Reading a nanobody interface with a Stephania LRR domain

The chemical problem at this site is to satisfy charged side chains, exposed hydrophobic groups and backbone hydrogen-bonding groups, spread across helices and loops, with one binding surface. The target is an R13L1/DRL21-like LRR repeat region domain-containing protein from Stephania, possibly a single domain of it. The binder is a 119-residue nanobody. All structures here are predicted, and each binding verdict is computed from them rather than measured.

Target sequence: MLKSLEIEHFTNLTELPEWIGNLASLEELEIWRCENLTHLPSKEHMQRLIFLKQLCIEDCPRLEERCRRDGPEWPKISHIHI

Starting nanobody: QVQLVESGGGLVQAGGSLRLSCAASGSLSGVVRMGWYRQAPGKQRELVAAIFTDGVARYADSVKGRFTISRDNAKNTVYLQMNSLKPGDTAVYYCNLFKSEGDINEHYWGQGTQVTVSS

Predicted starting complex, target first:
Amino acid sequence: MLKSLEIEHFTNLTELPEWIGNLASLEELEIWRCENLTHLPSKEHMQRLIFLKQLCIEDCPRLEERCRRDGPEWPKISHIHI
Amino acid sequence: QVQLVESGGGLVQAGGSLRLSCAASGSLSGVVRMGWYRQAPGKQRELVAAIFTDGVARYADSVKGRFTISRDNAKNTVYLQMNSLKPGDTAVYYCNLFKSEGDINEHYWGQGTQVTVSS
């Protein structure tokens, strides 16, 4: 019954695994210092995290750029702002 | 446009059961999930249960083991079976339908049905 997950300092990680979408109770996801990370799980898997209230992405320059409102990852997270 | 028609609320004694129904009609392409939220007086609306189009169900911790969500795909209808009701379950229950097509995310809401659990 994991409610909080931190992913920190995985410098060679480029994609988050899809199994994160199976963390049905997850309320907080923090991603920190993952310099080469470019991809969140698929939109379908991200939409399964219906209790997710807080998504924090810091010091992940590539992922941050891709998660801007005009970026390719934005559709995966825009539902979190209901 | 989506229309949601709710039914099944009412007054029940603690320990009792109720079954809510919500029928969806209209433009249903892109539906991701349907579910139920509730709002007690003076509180924020909270997610109670949801069911995805592939049949996966999710529940708030406060209702796990007591409530069951189910779906009849042929009728585009979801049901919430509420067992072992407690006074703390008293709220207006709202049916919700979430659609996602491309970059467009839409929530549709029913008008709400009152559930009152007396001790």

Numbering is sequential along each chain, not by an antibody scheme. Every substitution is in the binder, and each mutant is compared with the parent, the best design so far.

Q: Asp103 in CDR3 only grazes target Pro75. What does Asp103 to Tyr do?

A: It is predicted to be tolerated, with no real change, so the parent stays. The ring packs against target Asp70, Trp74 and Pro75 and hydrogen bonds to the Gly71 backbone. Extra contacts alone do not ensure a gain.

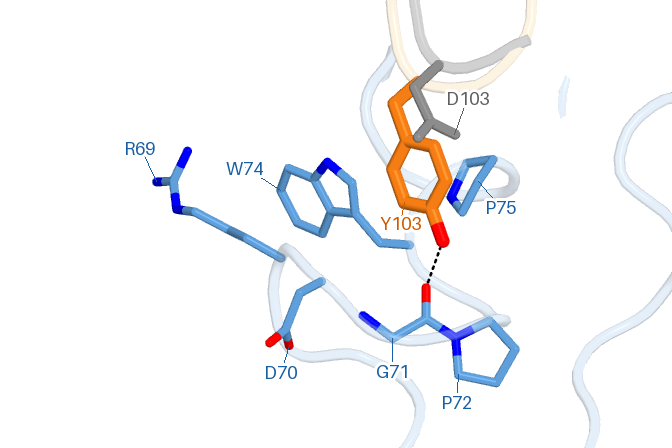
Asp103 to Tyr near target Gly71, Trp74 and Pro75, with the old side chain gray, the new one orange and target residues blue. The close-ups each come from a single predicted structure, whose polar contacts are dashed; the discussion ignores those that don't recur across predictions.

Q: Phe98 in CDR3 rests on target His79. How does Phe98 to Leu fare?

A: The change is predicted to be advantageous and enters the parent. Leucine keeps the His79 contact. Binder Arg33 gains a hydrogen bond to the target's Gln47 backbone, and binder Tyr37 and Asp103 pack on target Ile82 and Pro75, though contacts with target Gln47 and Phe51 are lost elsewhere. The smaller side chain may let the interface settle differently.

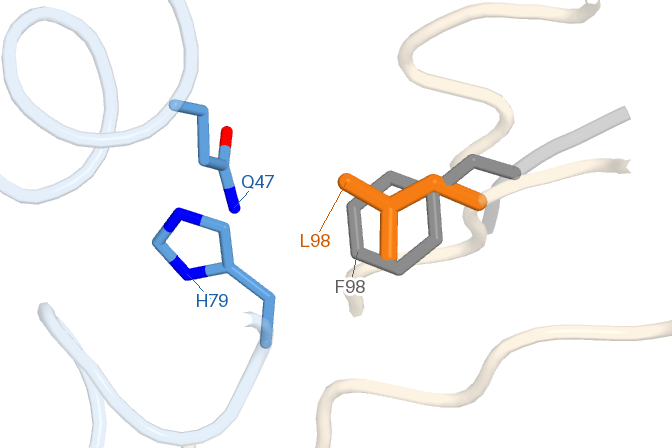
Phe98 to Leu with target Gln47 and His79.

Q: Asp103 now packs against target Pro75. What does Asp103 to Tyr do in this parent?

A: This time it is predicted to be severely damaging, and the mutant is dropped. No reliable binding pose emerges. Since tyrosine was tolerated before, its fit seems to depend on the surrounding residues.

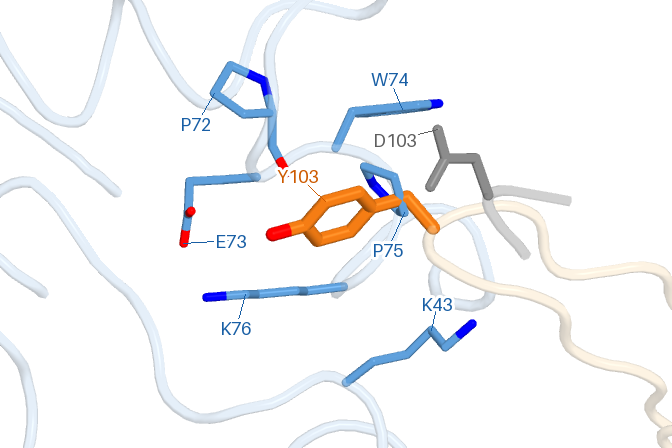
Asp103 to Tyr laid onto the parent's pose, near target Lys43, Trp74 and Pro75.

Q: Asn105 in CDR3 hydrogen bonds to target Ser78 and the Pro75 backbone. What about Asn105 to Ser?

A: The prediction is damaging, so asparagine stays. Serine merely brushes target Lys43, Gln47, Pro75 and Ser78, perhaps being too short to make those bonds in this arrangement.

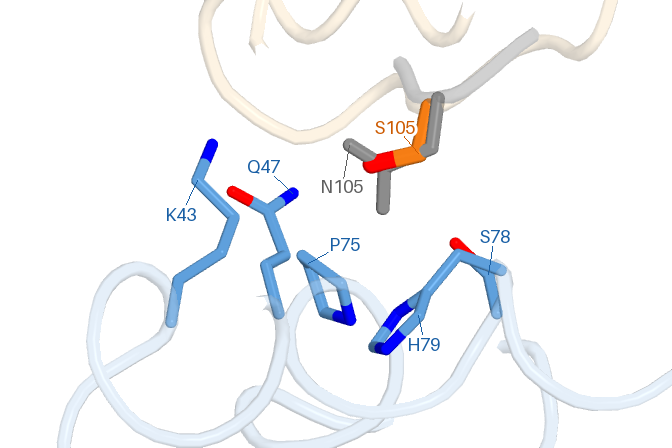
Asn105 to Ser among target Lys43, Gln47, Pro75, Ser78 and His79.

Q: With Asp103 still against target Pro75, what follows from Asp103 to Ser?

A: Heavy damage is predicted, and aspartate is kept. The model cannot place this mutant with confidence. A small and a large replacement both fail here, suggesting that this parent relies on the aspartate's charge or shape.

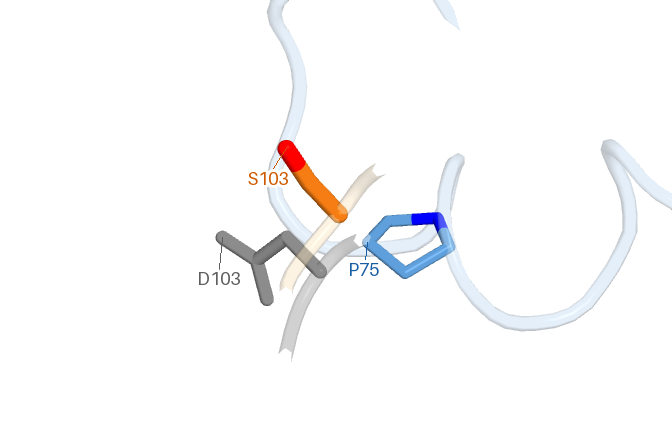
Asp103 to Ser beside target Pro75.

Q: His107 in CDR3 hydrogen bonds to the target's His79 backbone and packs on its Ile82. How does His107 to Asn compare?

A: It is predicted to be damaging and is not kept. Asparagine makes no lasting contact, and binder Arg33, Tyr37 and Phe52 each lose an interaction. Histidine may help hold this parent in position.

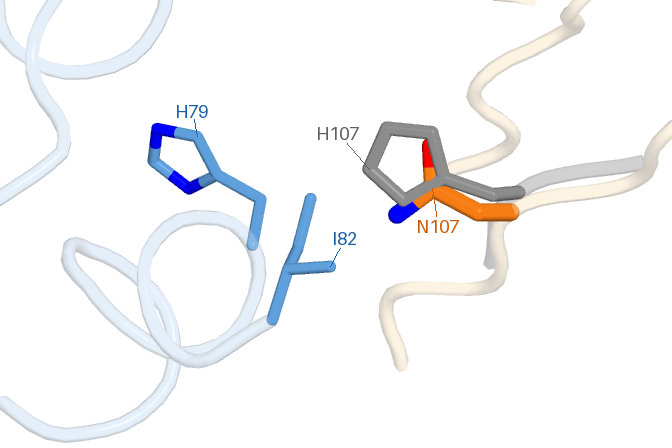
His107 to Asn with target His79 and Ile82.

Q: The backbone of Gly102 in CDR3 hydrogen bonds to target Lys43. What happens with Gly102 to Tyr?

A: Glycine stays, because the swap is predicted to be damaging. The hydrogen bond disappears and the ring finds no steady partner. New contacts, including a salt bridge from binder Asp103 to target Lys43, do not compensate. The loop may need glycine's flexibility.

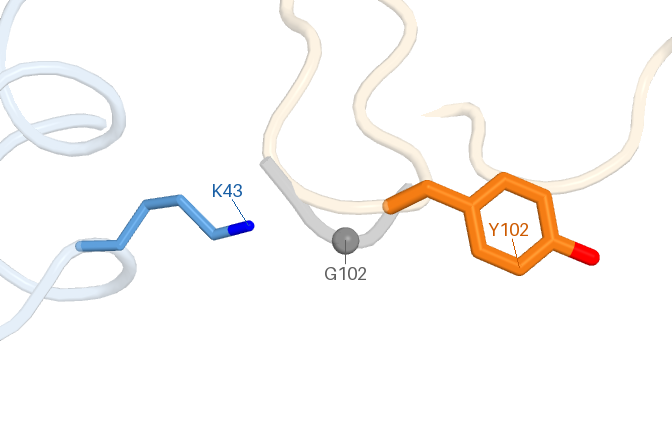
Gly102 to Tyr near target Lys43.

Q: In CDR1, Gly30 has no steady contact, while Arg33 touches target Ile50 and hydrogen bonds to the Gln47 backbone. Asp103 and Asn105 engage target Pro75, and Asn105 also Ser78. What if Gly30 to Ser, Arg33 to Tyr, Asp103 to Tyr and Asn105 to Ser come together?

A: The combination is predicted to be advantageous, and all four are carried forward. Ser30 remains out of contact, and Tyr33 packs on target Ile50. Tyr103 lies across target Asp70, Gly71, Trp74 and Pro75, hydrogen bonding to the Gly71 backbone and, through its own backbone, to Trp74. Ser105 hydrogen bonds to target Ser78 and the His79 backbone. Tyr103 and Ser105 were each damaging alone in this parent, so the substitutions appear to cooperate, and none earns sole credit.

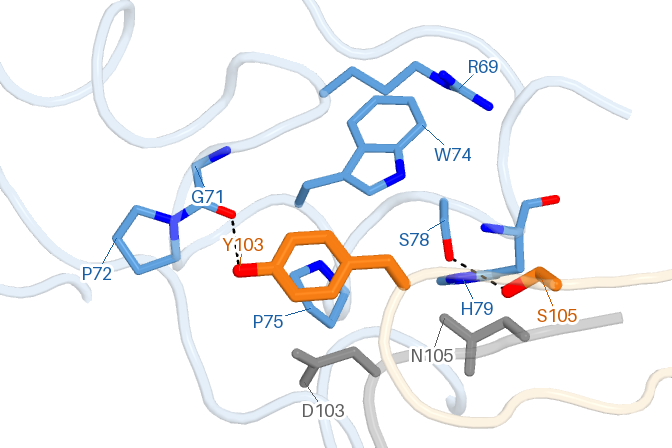
Asp103 to Tyr and Asn105 to Ser along target Gly71, Trp74, Pro75, Ser78 and His79.

Q: Ser105 packs against and hydrogen bonds to target Ser78 and His79. What does Ser105 to Val do?

A: Valine is predicted to be damaging and is set aside. It keeps the packing but loses both hydrogen bonds, probably for lack of a hydroxyl. The bond from binder Tyr103 to target Trp74 also goes.

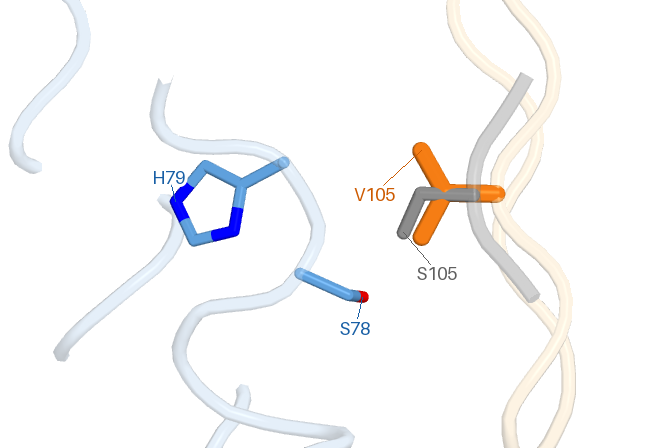
Ser105 to Val beside target Ser78 and His79.

Q: Asp54 in CDR2 forms a salt bridge with target Arg48 but sits near the like-charged target Glu44. How does Asp54 to Trp fare?

A: It is predicted to be strongly damaging, and Asp54 remains. No dependable pose is found. Losing the salt bridge and adding bulk probably outweigh any relief from repulsion.

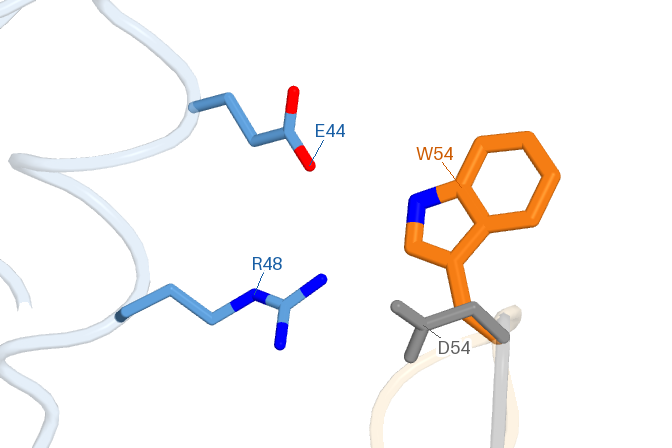
Asp54 to Trp laid onto the parent's pose, near target Glu44 and Arg48.

Q: Tyr33 touches target Ile50, and Phe52 in CDR2 covers target Gln47, Arg48 and Ile50. Asp54 pairs with target Arg48, and Gly102 bonds to target Lys43. What comes of Tyr33 to Phe, Phe52 to Leu, Asp54 to Glu and Gly102 to Ile?

A: The set is predicted to be highly damaging and is discarded. The binding pose becomes uncertain. Even conservative swaps alter reach and shape, but no single substitution can be blamed.

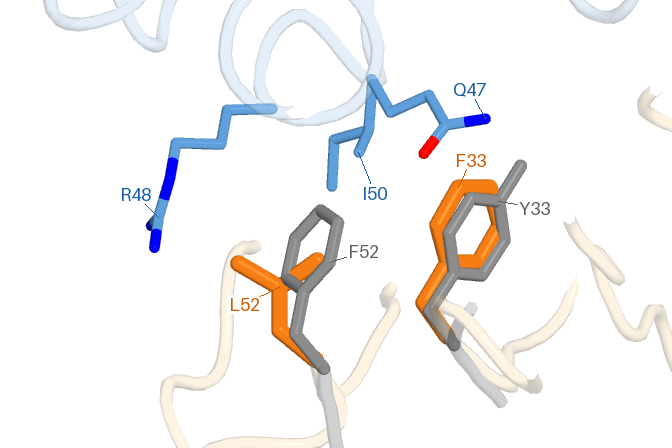
Phe52 to Leu and Tyr33 to Phe with target Gln47, Arg48 and Ile50.

Q: Ala50 in the binder's CDR2 touches the target's Ile50, Phe52 and Asp54 engage target Arg48, and Tyr103 spans target Asp70, Gly71, Trp74 and Pro75. What about Ala50 to Val, Phe52 to Asn, Asp54 to Glu and Tyr103 to Pro?

A: Severe damage is predicted, leaving the parent unchanged. The mutant has no trustworthy pose. Removing two aromatic rings and constraining the loop with proline are plausible, unseparated causes.

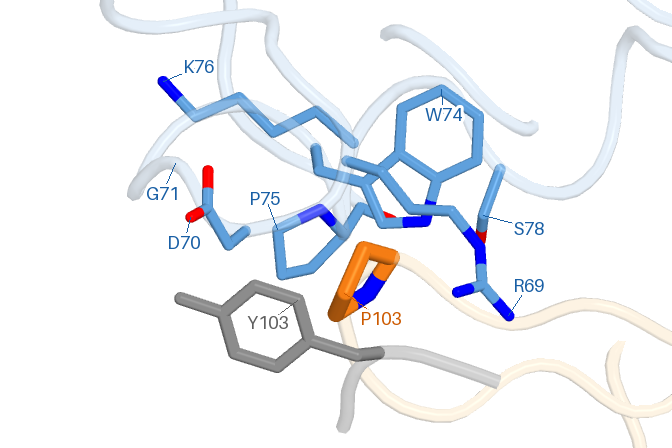
Tyr103 to Pro laid onto the parent's pose, near target Asp70, Gly71, Trp74 and Pro75.

Q: Ser105 still bonds to target Ser78 and His79. What does the reversal Ser105 to Asn do?

A: It is predicted to be damaging, so serine stays. Asparagine regains its bonds to target Ser78 and the Pro75 backbone, but binder Leu98 loses target His79, and Tyr103 loses its target Asp70 contact and Trp74 bond. Asparagine seems to suit the Asp103 loop, and serine the Tyr103 loop.

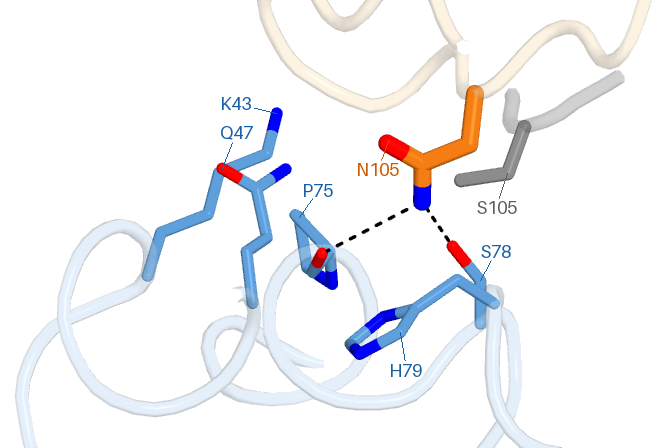
Ser105 to Asn among target Pro75, Ser78 and His79.

Q: His107 still contacts target Ile82 and the His79 backbone. How does His107 to Asn fare in the present parent?

A: Here it is predicted to be advantageous and joins the parent. Asparagine again has no steady partner, and binder Asp61 loses its contact with target Met1. The contacts do not explain the gain.

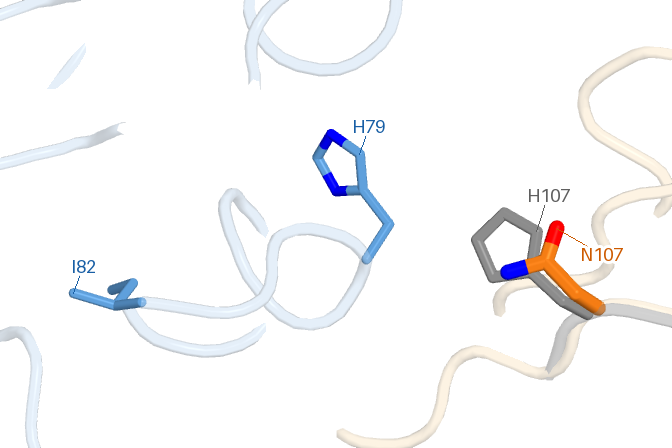
His107 to Asn near target His79 and Ile82.

Q: Ile104 in CDR3 only skims target Ser78. What does Ile104 to Val do?

A: Valine is predicted to be tolerated, with essentially no effect, and is not adopted. It skims the same residue, so the missing carbon probably contributes little.

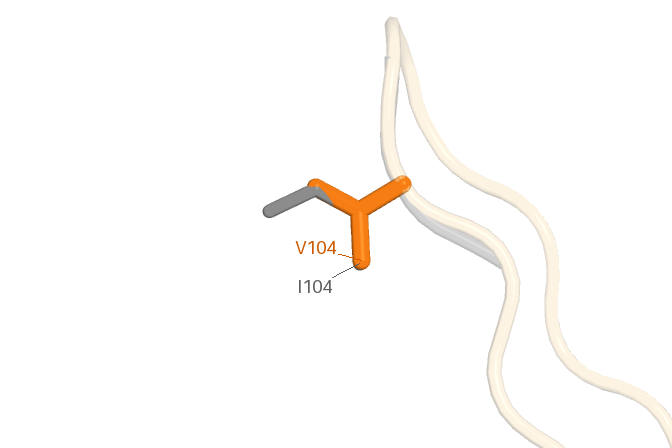
Ile104 to Val, with no target residue close enough to draw.

Q: Leu28 in CDR1 has no steady contact. Arg58 in CDR2 packs on target Ala24 and Ile50, near the like-charged Arg48. In CDR3, Glu101 grazes target Lys43, and Tyr103 now also reaches target Arg69. What follows from Leu28 to Ile, Arg58 to Phe, Glu101 to Arg and Tyr103 to Asp?

A: Together they are predicted to be very damaging, and none is kept. No convincing pose results. Losing the tyrosine's contacts or placing a positive charge near target Lys43 could contribute, but neither is isolated.

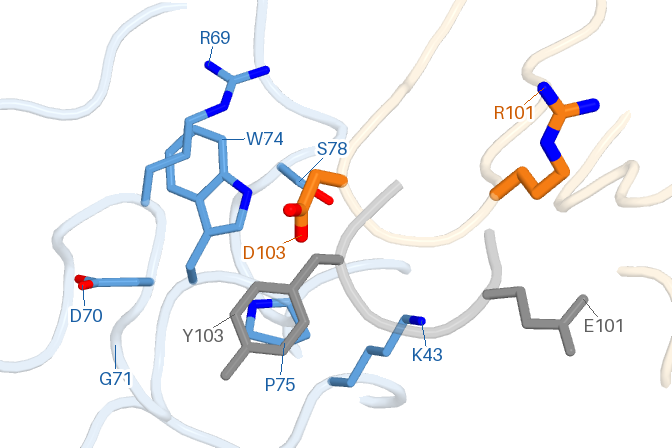
Tyr103 to Asp and Glu101 to Arg near target Lys43, Asp70, Trp74 and Pro75.

Q: Tyr33 packs on target Ile50, and Val56 in CDR2 on target Arg48. Gly102 now only grazes target Lys43 and Pro75, while Ser105 engages target Ser78 and His79. What about Tyr33 to Trp, Val56 to Lys, Gly102 to His and Ser105 to Gly?

A: The parent stands, as this mutant is predicted to be badly damaging. Its placement is unreliable. Repulsion between the lysine and target Arg48, or loss of the serine hydroxyl, may play a part.

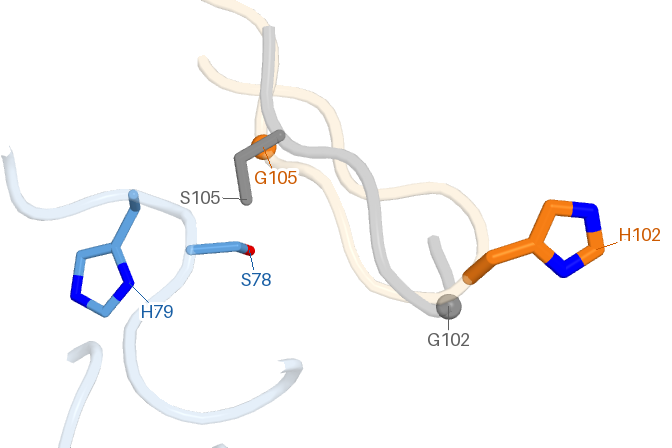
Ser105 to Gly and Gly102 to His laid onto the parent's pose, with target Ser78 and His79.

The best design carries Gly30 to Ser, Arg33 to Tyr, Phe98 to Leu, Asp103 to Tyr, Asn105 to Ser and His107 to Asn. It is predicted to be far better than the start, with moderate confidence in its interface.

Final nanobody: QVQLVESGGGLVQAGGSLRLSCAASGSLSSVVYMGWYRQAPGKQRELVAAIFTDGVARYADSVKGRFTISRDNAKNTVYLQMNSLKPGDTAVYYCNLLKSEGYISENYWGQGTQVTVSS

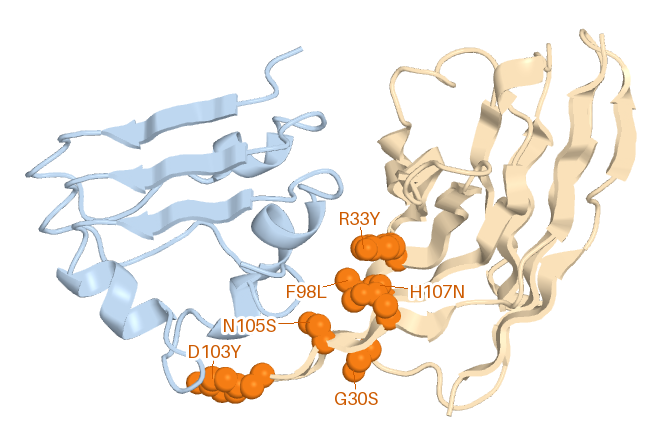
The whole final complex, with the target pale blue, the binder pale orange and side chains that differ from the start as orange spheres.

The predictions favor hydrophobic cover for target Ile50, Phe51 and the Gln47–Arg48 stretch, supplied by binder Tyr33, Leu47, Phe52 and Val56. Binder Asp54 provides a short acidic partner for target Arg48. Binder Asp61 pairs with target Lys3, and Ser100 bonds to target Lys43 and Gln47, though neither was varied. In CDR3, the predictions favor Leu98 against target His79, a flexible Gly102, and aromatic Tyr103 over target Trp74 and Pro75, together with a small hydroxyl at 105 for target Ser78. They discourage bulky rings at binder positions 54 and 102, and valine at 105. Above all, avoid judging binder positions 103, 105 and 107 in isolation, because their predicted preferences change with the parent.